# Reshaping a nanobody against a bacteriophage protein

The target was a bacteriophage protein, or possibly one domain of it, and the binder was a nanobody of 113 residues.

Target sequence: MITQTQVDEMKRRLKIFHTFEDDHIKSLVEQSYEDIKYRCQDFVVGANVRGTELVYERTRYAYNDALEYFYENFLPQITSFALENMKEVDYEERL

Starting nanobody: QVQLQESGGGLVQAGGSLRLSCAASGNISSIPVMGWYRQAPGKEREFVAAILSDGSTIYADSVKGRFTISRDNAKNTVYLQMNSLKPEDTAVYYCASILDRYWGQGTQVTVSS

The predicted pose of the binder on its target:
């Protein structure tokens, strides 16, 4: 669940000081959370440090039209998080 | 979605070896992380090994030094070489596309004492 707290942190990372893009940035953060959740299972944004950093980094790459480089550059971190987080949640996927 | 089909399971004596194969229906070079999970009767599915698209590998502590994951992009196949097998390695082994949370039907490995 993405609140204004995450949007404000993302704006700080992007060095954005206005509010005109807040809806767009929120949408990007939401999309990033859904992608990381899909790959790595659910987690609490803002509480789980590793998952939250992946969400913010994916969002930064997406905002800068560089999303394909996120997956290239962060594959080890995404994989490590997926393997550790999956130990903490139920397995249910088949085929 | 890429279809995954495991093979190479069977019955083997403790201390023996098996090689599992995972044939993919699509191009595995486009799948960022391939790997193996296993599930013993009455136990939860556990991670065994992974191979990333850059060739790096990750192993569960319980199999490190005994198991080797590799891939052959030309044959669209991932392998798990299992050496020094123990009865506790008895499980159904699943080939997986880990970041897509997708795996095959599994192949049975039984290690007798």
């Amino acid at each position: 669940m993405i609140t204004q707290t995450q949007v404000d942190e993302m704006k700080r990372r992007l060095k954005i000081f206005h509010t005109f893009e807040d809806d767009h940035i929120k949408s990007l953060v939401e999309q990033s959370y859904e992608d990381i959740k899909y790959r790595c299972q659910d987690f609490v944004v803002g509480a789980n440090v590793r998952g939250t950093e992946l969400v913010y980094e994916r969002t930064r790459y997406a905002y800068n039209d560089a999303l394909e480089y996120f997956y290239e550059n962060f594959l080890p971190q995404i994989t490590s998080f997926a393997l550790e987080n999956m130990k903490e949640v139920d397995y249910e996927e088949r085929l | 979605q890429v279809q995954l089909q495991e093979s190479g399971g069977g019955l083997v004596q403790a201390g023996g070896s098996l090689r599992l194969s995972c044939a993919a229906s699509g191009n595995i070079s486009s799948i960022p992380v391939m790997g193996w999970y296993r599930q013993a009767p009455g136990k939860e599915r556990e991670f065994v090994a992974a191979i990333l698209s850059d060739g790096s590998t990750i192993y569960a502590d319980s199999v490190k030094g005994r198991f080797t994951i590799s891939r052959d992009n030309a044959k669209n196949t991932v392998y798990l070489q299992m050496n020094s097998l123990k009865p506790e390695d008895t499980a159904v082994y699943y080939c997986a596309s880990i970041l897509d949370r997708y795996w095959g039907q599994g192949t049975q490995v039984t290690v007798s004492s």

The site was largely helical, with a mostly nonpolar stretch formed by target L75, I78, T79 and L83, and a more polar patch around target Y38 and R39. At the start, the nanobody's three binding loops, CDR1, CDR2 and CDR3, all met the nonpolar stretch, as did its framework residue F47. CDR3 also reached the polar patch.

Numbering is sequential along each chain and follows no antibody scheme. All structures and binding effects were computed, and experiments might tell a different story. Each variant was made from the best design so far, called the reference, and was compared with it.

## 1. S29V

The replacement S29V, in CDR1, left predicted affinity about the same. Neither serine nor valine kept steady contact with the target, so the added nonpolar surface apparently had nothing to rest against. The starting design remained the reference.

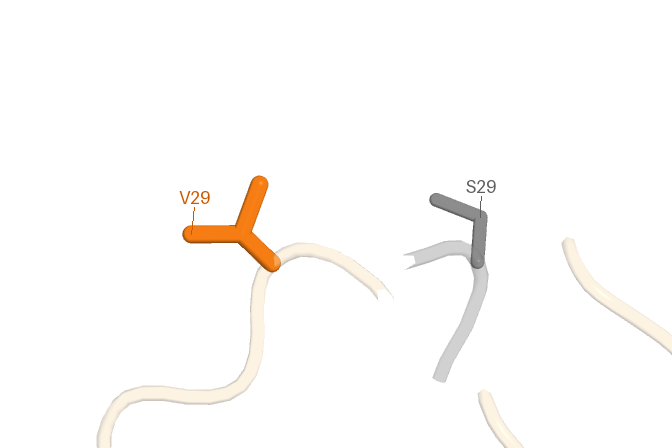
S29V is overlaid on the new pose, with the old side chain gray and the new one orange; target residues, blue in close-ups, are too distant to appear here. The close-ups each come from a single predicted structure, whose polar contacts are dashed; a bond that most other predictions lack is treated as absent in the text.

## 2. L99I

L99I, in CDR3, was predicted to weaken binding. Leucine had rested against target R39 and I78, whereas the isoleucine variant could not be placed reliably. The two residues are the same size, but isoleucine branches nearer the backbone, which suggested that shape mattered here.

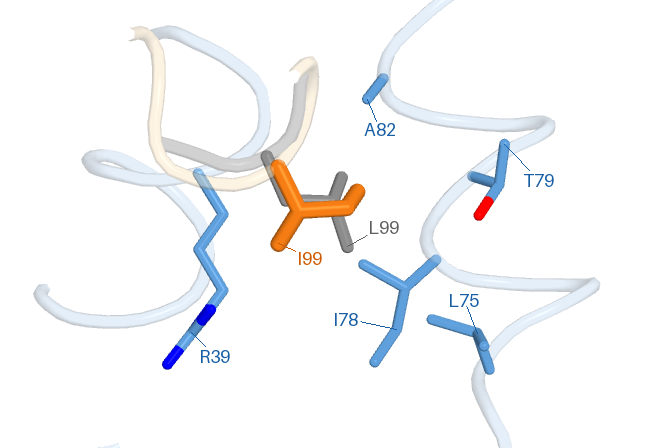
L99I is shown with target R39, L75, I78, T79 and A82.

## 3. S53W, I58Y, D100L and R101L

With S53W and I58Y in CDR2, and D100L and R101L in CDR3, predicted affinity fell sharply. In the reference, S53 had grazed target L75, I58 had met target L83, D100 had made a backbone hydrogen bond to target Y38, and R101 had lain against target Q41 and M86. No dependable pose emerged, and the effect of a bulkier CDR2 could not be separated from that of removing the CDR3 charges.

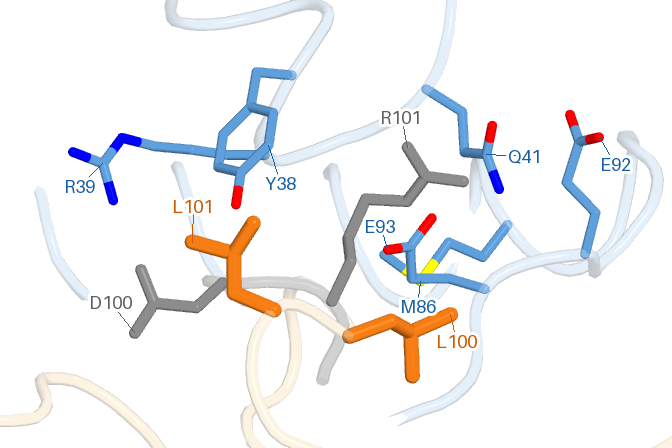
D100L and R101L are laid onto the reference pose near target Y38, R39, Q41 and M86.

## 4. D100T

On its own, D100T was expected to reduce affinity. Aspartate's hydrogen bond to target Y38 had involved the backbone, but a side chain can still influence such a bond through loop shape. Threonine's branching or the lost charge near target R39 may have been responsible, though the new contacts were uncertain.

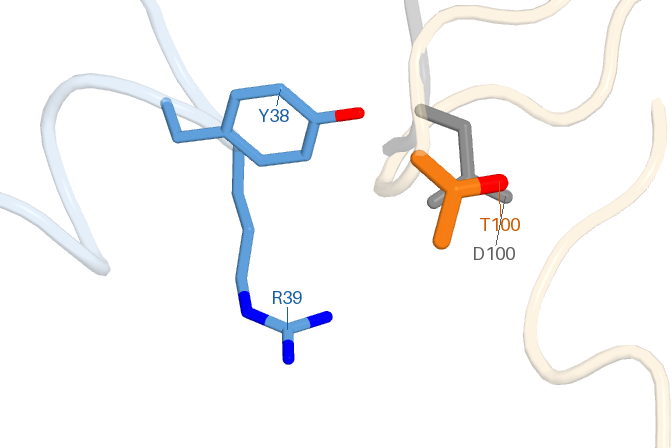
D100T appears beside target Y38 and R39.

## 5. V33P, I58A, R101F and Y102F

Combining V33P, I58A, R101F and Y102F was expected to hurt badly. V33 had touched target L75 and T79, I58 target L83, and R101 target Q41 and M86, while Y102 had no regular partner. Several contacting side chains thus changed at once, and without a trustworthy pose none could be singled out.

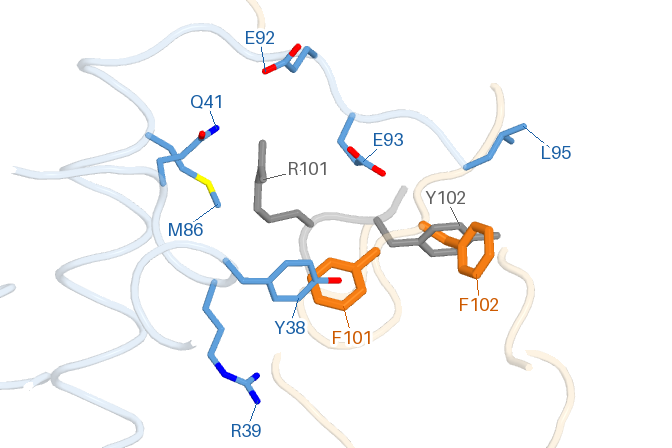
R101F and Y102F are laid onto the reference pose near target Y38, R39, Q41, M86 and L95.

## 6. Y102I

Y102I made little difference to predicted binding and was not kept. Neither residue engaged the target steadily from this end of CDR3, which probably explained why the aromatic ring was dispensable.

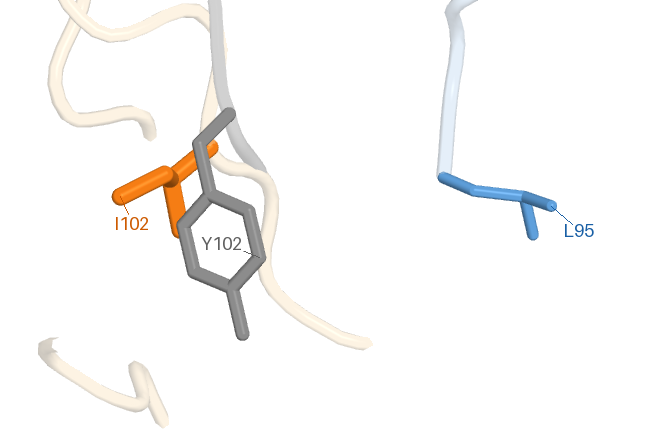
Y102I is shown with target L95.

## 7. L52V

Predicted affinity fell with L52V, in CDR2. Leucine had leaned on target L75, and the shorter valine may have struggled to reach it. That remained an inference, because the variant had no well-defined placement.

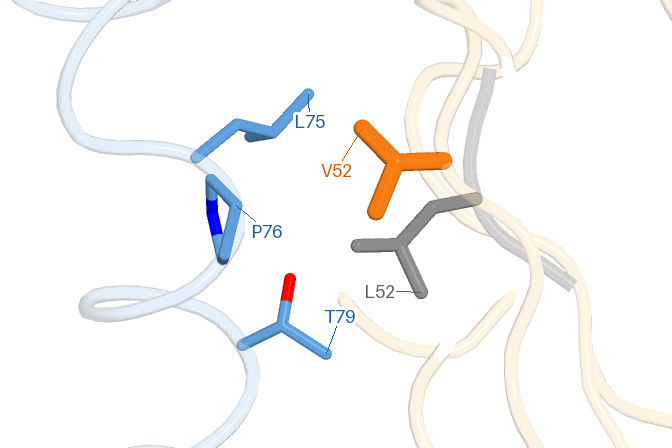
L52V appears with target L75, P76 and T79.

## 8. L99Q

L99Q was predicted to weaken binding greatly. Polar glutamine replaced the leucine that had fitted against target R39 and I78, and no reliable complex resulted. Together with L99I, this suggested that the position needed both leucine's nonpolar character and its shape.

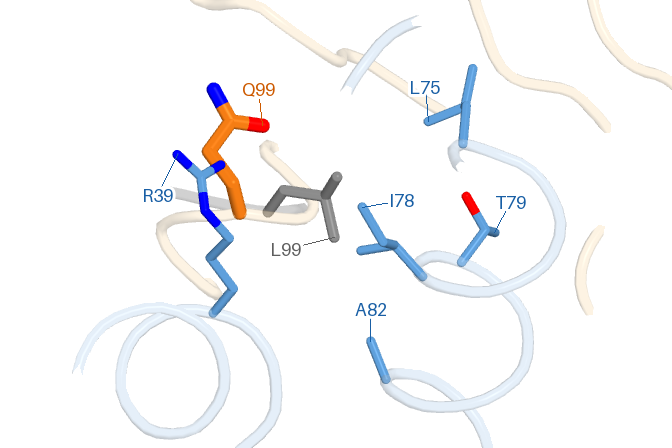
L99Q is shown among target R39, L75, I78, T79 and A82.

## 9. R101M

With R101M, predicted affinity dropped steeply. Arginine had run alongside target Q41 and M86, while methionine's contacts could not be established. Methionine is also long and flexible, so the loss pointed toward arginine's charged, hydrogen-bonding tip.

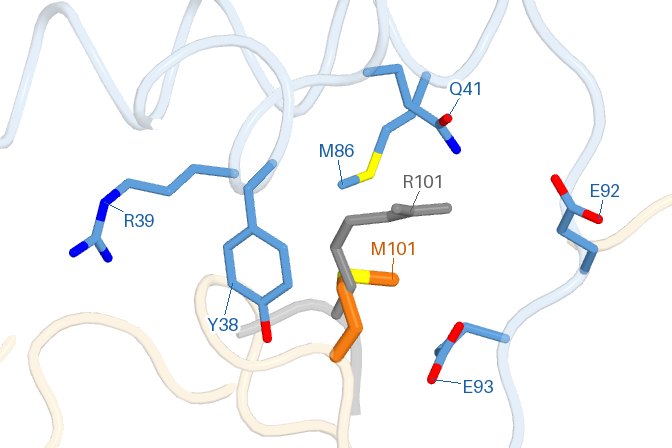
R101M is laid onto the reference pose near target Y38, Q41, M86, E92 and E93.

## 10. P32N, S53G, I58G and D100T

The set P32N, S53G, I58G and D100T was expected to reduce affinity severely. It removed the nonpolar side chains of P32 and I58, which had met target L75 and L83 respectively, and its glycines may have loosened CDR2. D100T had already been unfavorable alone, but the pose was unresolved and each replacement's share was unknown.

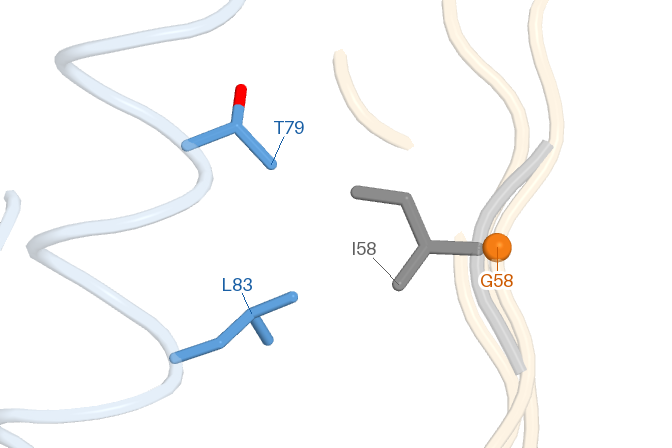
I58G is laid onto the reference pose beside target T79 and L83.

## 11. P32Y

With P32Y, in CDR1, predicted affinity rose. Proline had touched only target L75, and tyrosine kept that contact while extending to target Y71. Elsewhere, binder D100 gained a salt bridge with target R39, and binder W103 met target M86. The larger side chain plausibly covered more of the helical surface. This variant became the reference.

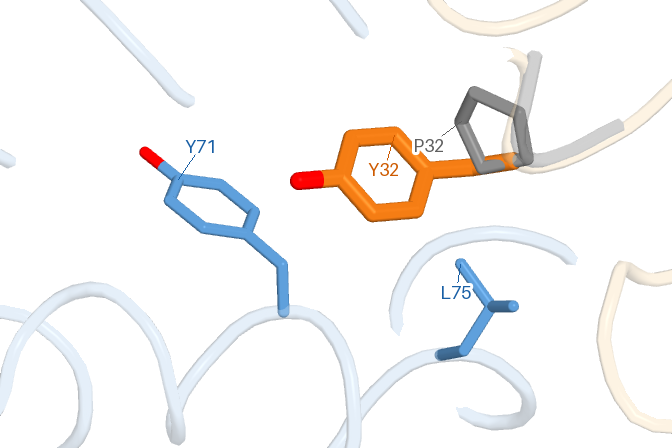
P32Y appears with target Y71 and L75.

## 12. V33L

Added to the new reference, V33L was expected to hurt. Valine had contacted target L75 and T79, while leucine met T79 and L83 in a shifted pose. Binder F47 moved from target L83 to M86, and binder R101 gained packing against target Y38. However, binder Y32 lost target Y71 and binder L52 lost target L75, losses that seemed to outweigh the gains.

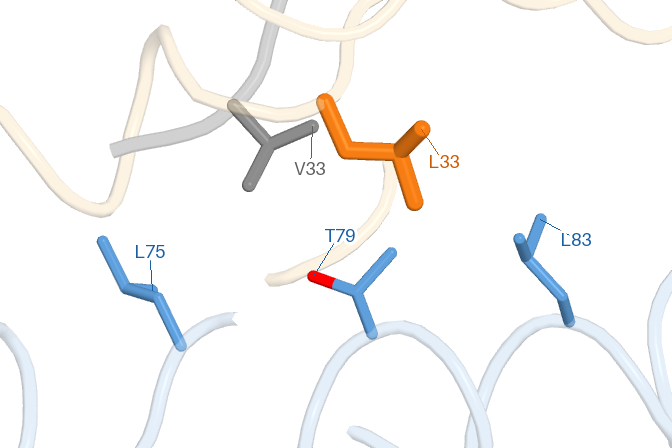
V33L is shown with target L75, T79 and L83.

## 13. Y32L

Y32L left predicted affinity essentially level. Leucine held on to target L75 but did not reach Y71, and binder R101 lost a hydrogen bond to the backbone of target Y38. The contacts did not explain why these losses cost so little. The reference kept Y32.

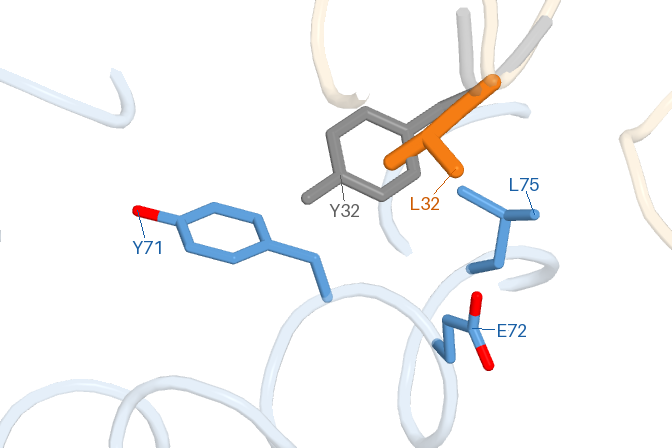
Y32L appears beside target Y71, E72 and L75.

## 14. L52I

L52I was predicted to weaken binding. Leucine had covered target L75 and P76, whereas isoleucine met T79 as the nanobody shifted. Binder Y32 traded target Y71 for T79, binder F47 traded target L83 for M86, and binder V33 lost target L75. As with valine, branching close to the backbone seemed a poor fit at position 52.

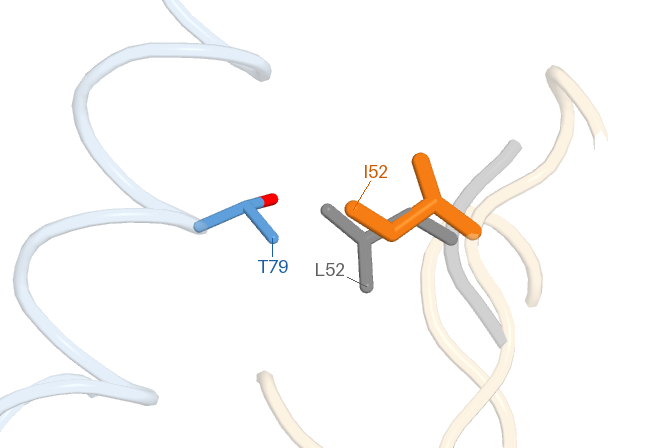
L52I is shown beside target T79, with the old binder laid onto the new pose.

## 15. I28L, S29V, V33L and L52E

Together, I28L, S29V, V33L and L52E were expected to enhance affinity. The pose shifted, and previously idle CDR1 positions joined the interface: L28 met target E72 and L75, and V29 met target Y71 and L75. Binder L33 and E52 both lay against target T79 and L83, giving up the L75 contacts of their predecessors.

Binder L99 also gained a backbone hydrogen bond to target R39. Meanwhile, Y32 moved from target Y71 to T79, F47 moved from target L83 to M86, and I98 lost target L83. S29V had been neutral and V33L unfavorable when tried singly, so context probably mattered, but no one replacement could take the credit. All four passed into the new reference.

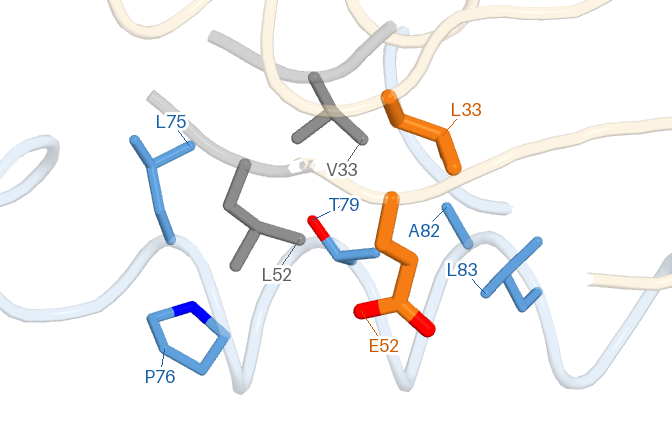
V33L and L52E appear with target L75, P76, T79, A82 and L83.

## 16. Y32L

In this background, Y32L was predicted to strengthen binding. Tyrosine had sat on target L75 and T79, while leucine settled against Y71, E72 and L75 as the pose moved again. Binder E52 gained contact with target L75 and a hydrogen bond to target T79, and binder F47 returned to target L83. Binder L28 left the interface, and V29 lost target L75.

The smaller side chain may have let the nanobody seat more snugly, so that a once neutral replacement helped among new neighbors. This variant became the reference.

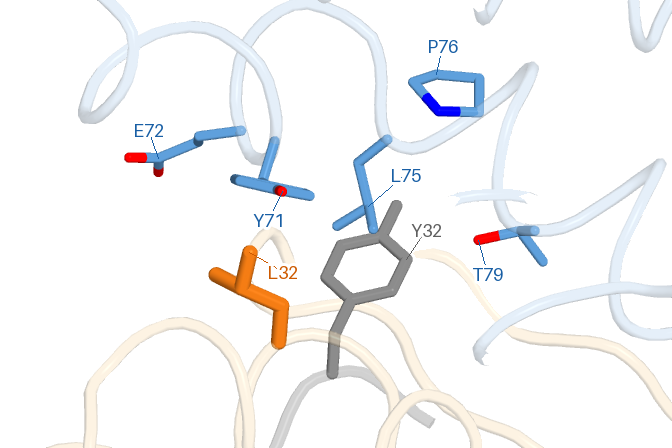
Y32L is shown with target Y71, E72, L75, P76 and T79.

## 17. L28I, V29S, L32N and D100N

With L28I, V29S, L32N and D100N, predicted affinity fell a long way. L28 had lacked a steady partner, but V29 had touched target Y71, and L32 target Y71, E72 and L75. Both became polar, while D100 lost the charge behind its salt bridge to target R39. Either change could have contributed, and no clear pose was available to distinguish them.

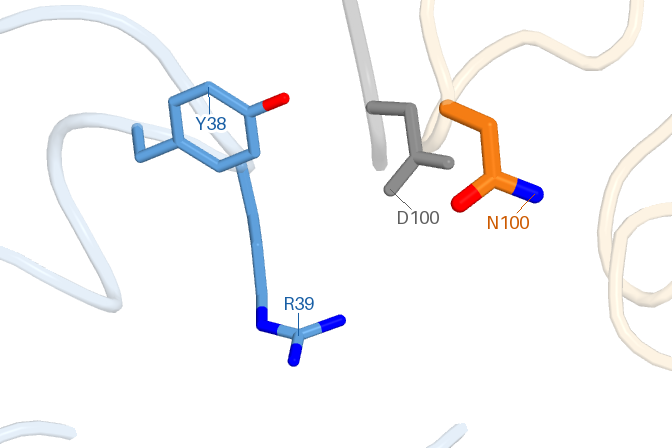
D100N appears beside target Y38 and R39.

## 18. E52F, I58N, D100W and R101V

The combination E52F, I58N, D100W and R101V was expected to hurt greatly. I58 had only brushed the target, but E52 had hydrogen-bonded to target T79, D100 had paired with target R39, and R101 had bonded to the backbone of target C40. Nonpolar side chains could hardly reproduce those interactions, a plausible cause, although the variant's placement stayed uncertain.

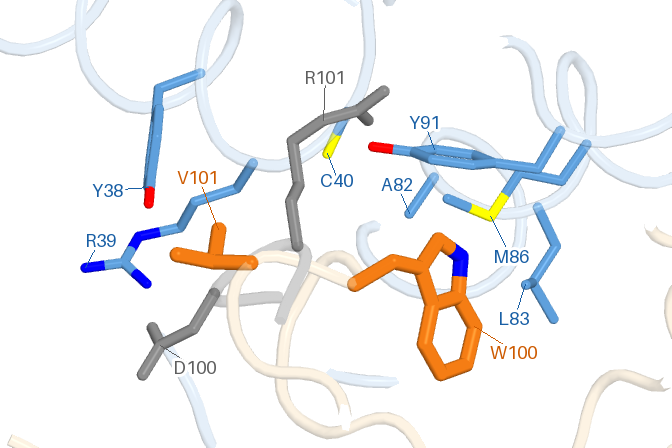
D100W and R101V are laid onto the reference pose near target Y38, R39, C40, M86 and Y91.

## 19. R101W

R101W was predicted to weaken binding markedly. Arginine had hydrogen-bonded to the backbone of target C40. Tryptophan instead bonded to the backbone of target Y38 and R39, and lay against target R39, V89, Y91 and R94. These broad contacts did not account for the decline, though the loss of positive charge, shared with R101M, may have.

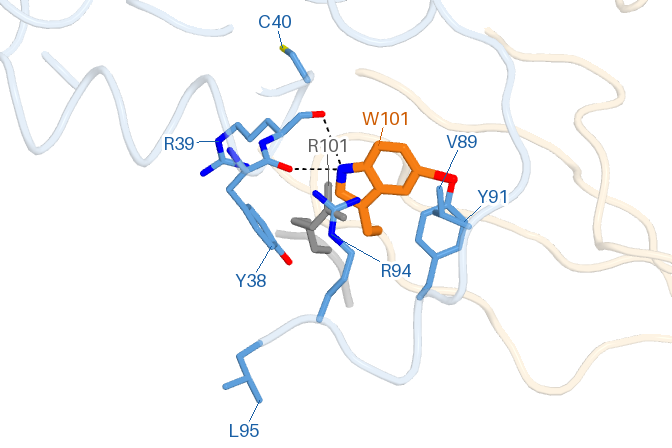
R101W is shown with target Y38, R39, C40, V89, Y91 and R94.

## The final design and what the target favored

The best design was variant 16, which differed from the start by I28L, S29V, P32L, V33L and L52E. Its predicted binding was far better than that of the starting nanobody, and its interface was modelled with confidence.

Final sequence: QVQLQESGGGLVQAGGSLRLSCAASGNLVSILLMGWYRQAPGKEREFVAAIESDGSTIYADSVKGRFTISRDNAKNTVYLQMNSLKPEDTAVYYCASILDRYWGQGTQVTVSS

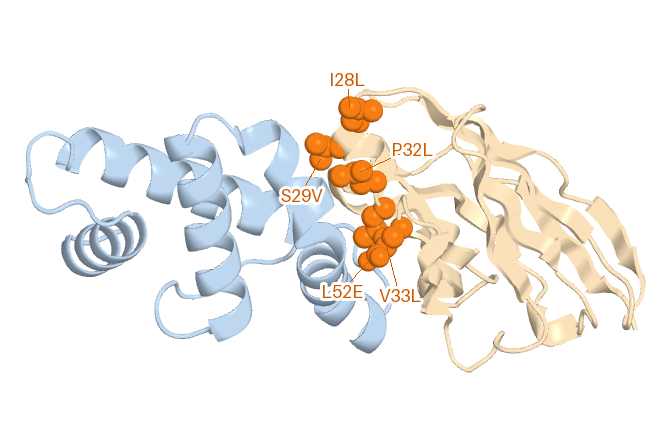
The whole final complex shows the target in pale blue and the binder in pale orange, with side chains that differ from the start as orange spheres.

The predictions favored nonpolar cover along the target's helical surface. Binder V29 and L32 met target Y71, with L32 also reaching E72 and L75. Binder L33 rested on target T79, and binder F47 and I98 on target L83. Among them, binder E52 combined packing with a hydrogen bond to target T79. The CDR1 and CDR2 choices were best read as a set, since the value of a replacement could change with its neighbors.

In CDR3, the predictions favored the original chemistry: leucine at 99 against target R39 and I78, aspartate at 100 paired with target R39, and arginine at 101 bonded to the target backbone. They argued against side chains branched near the backbone at binder positions 52, 99 and 100, against polar glutamine at 99, and against removing the charge at 100 or 101, even for a large ring that touched more of the target.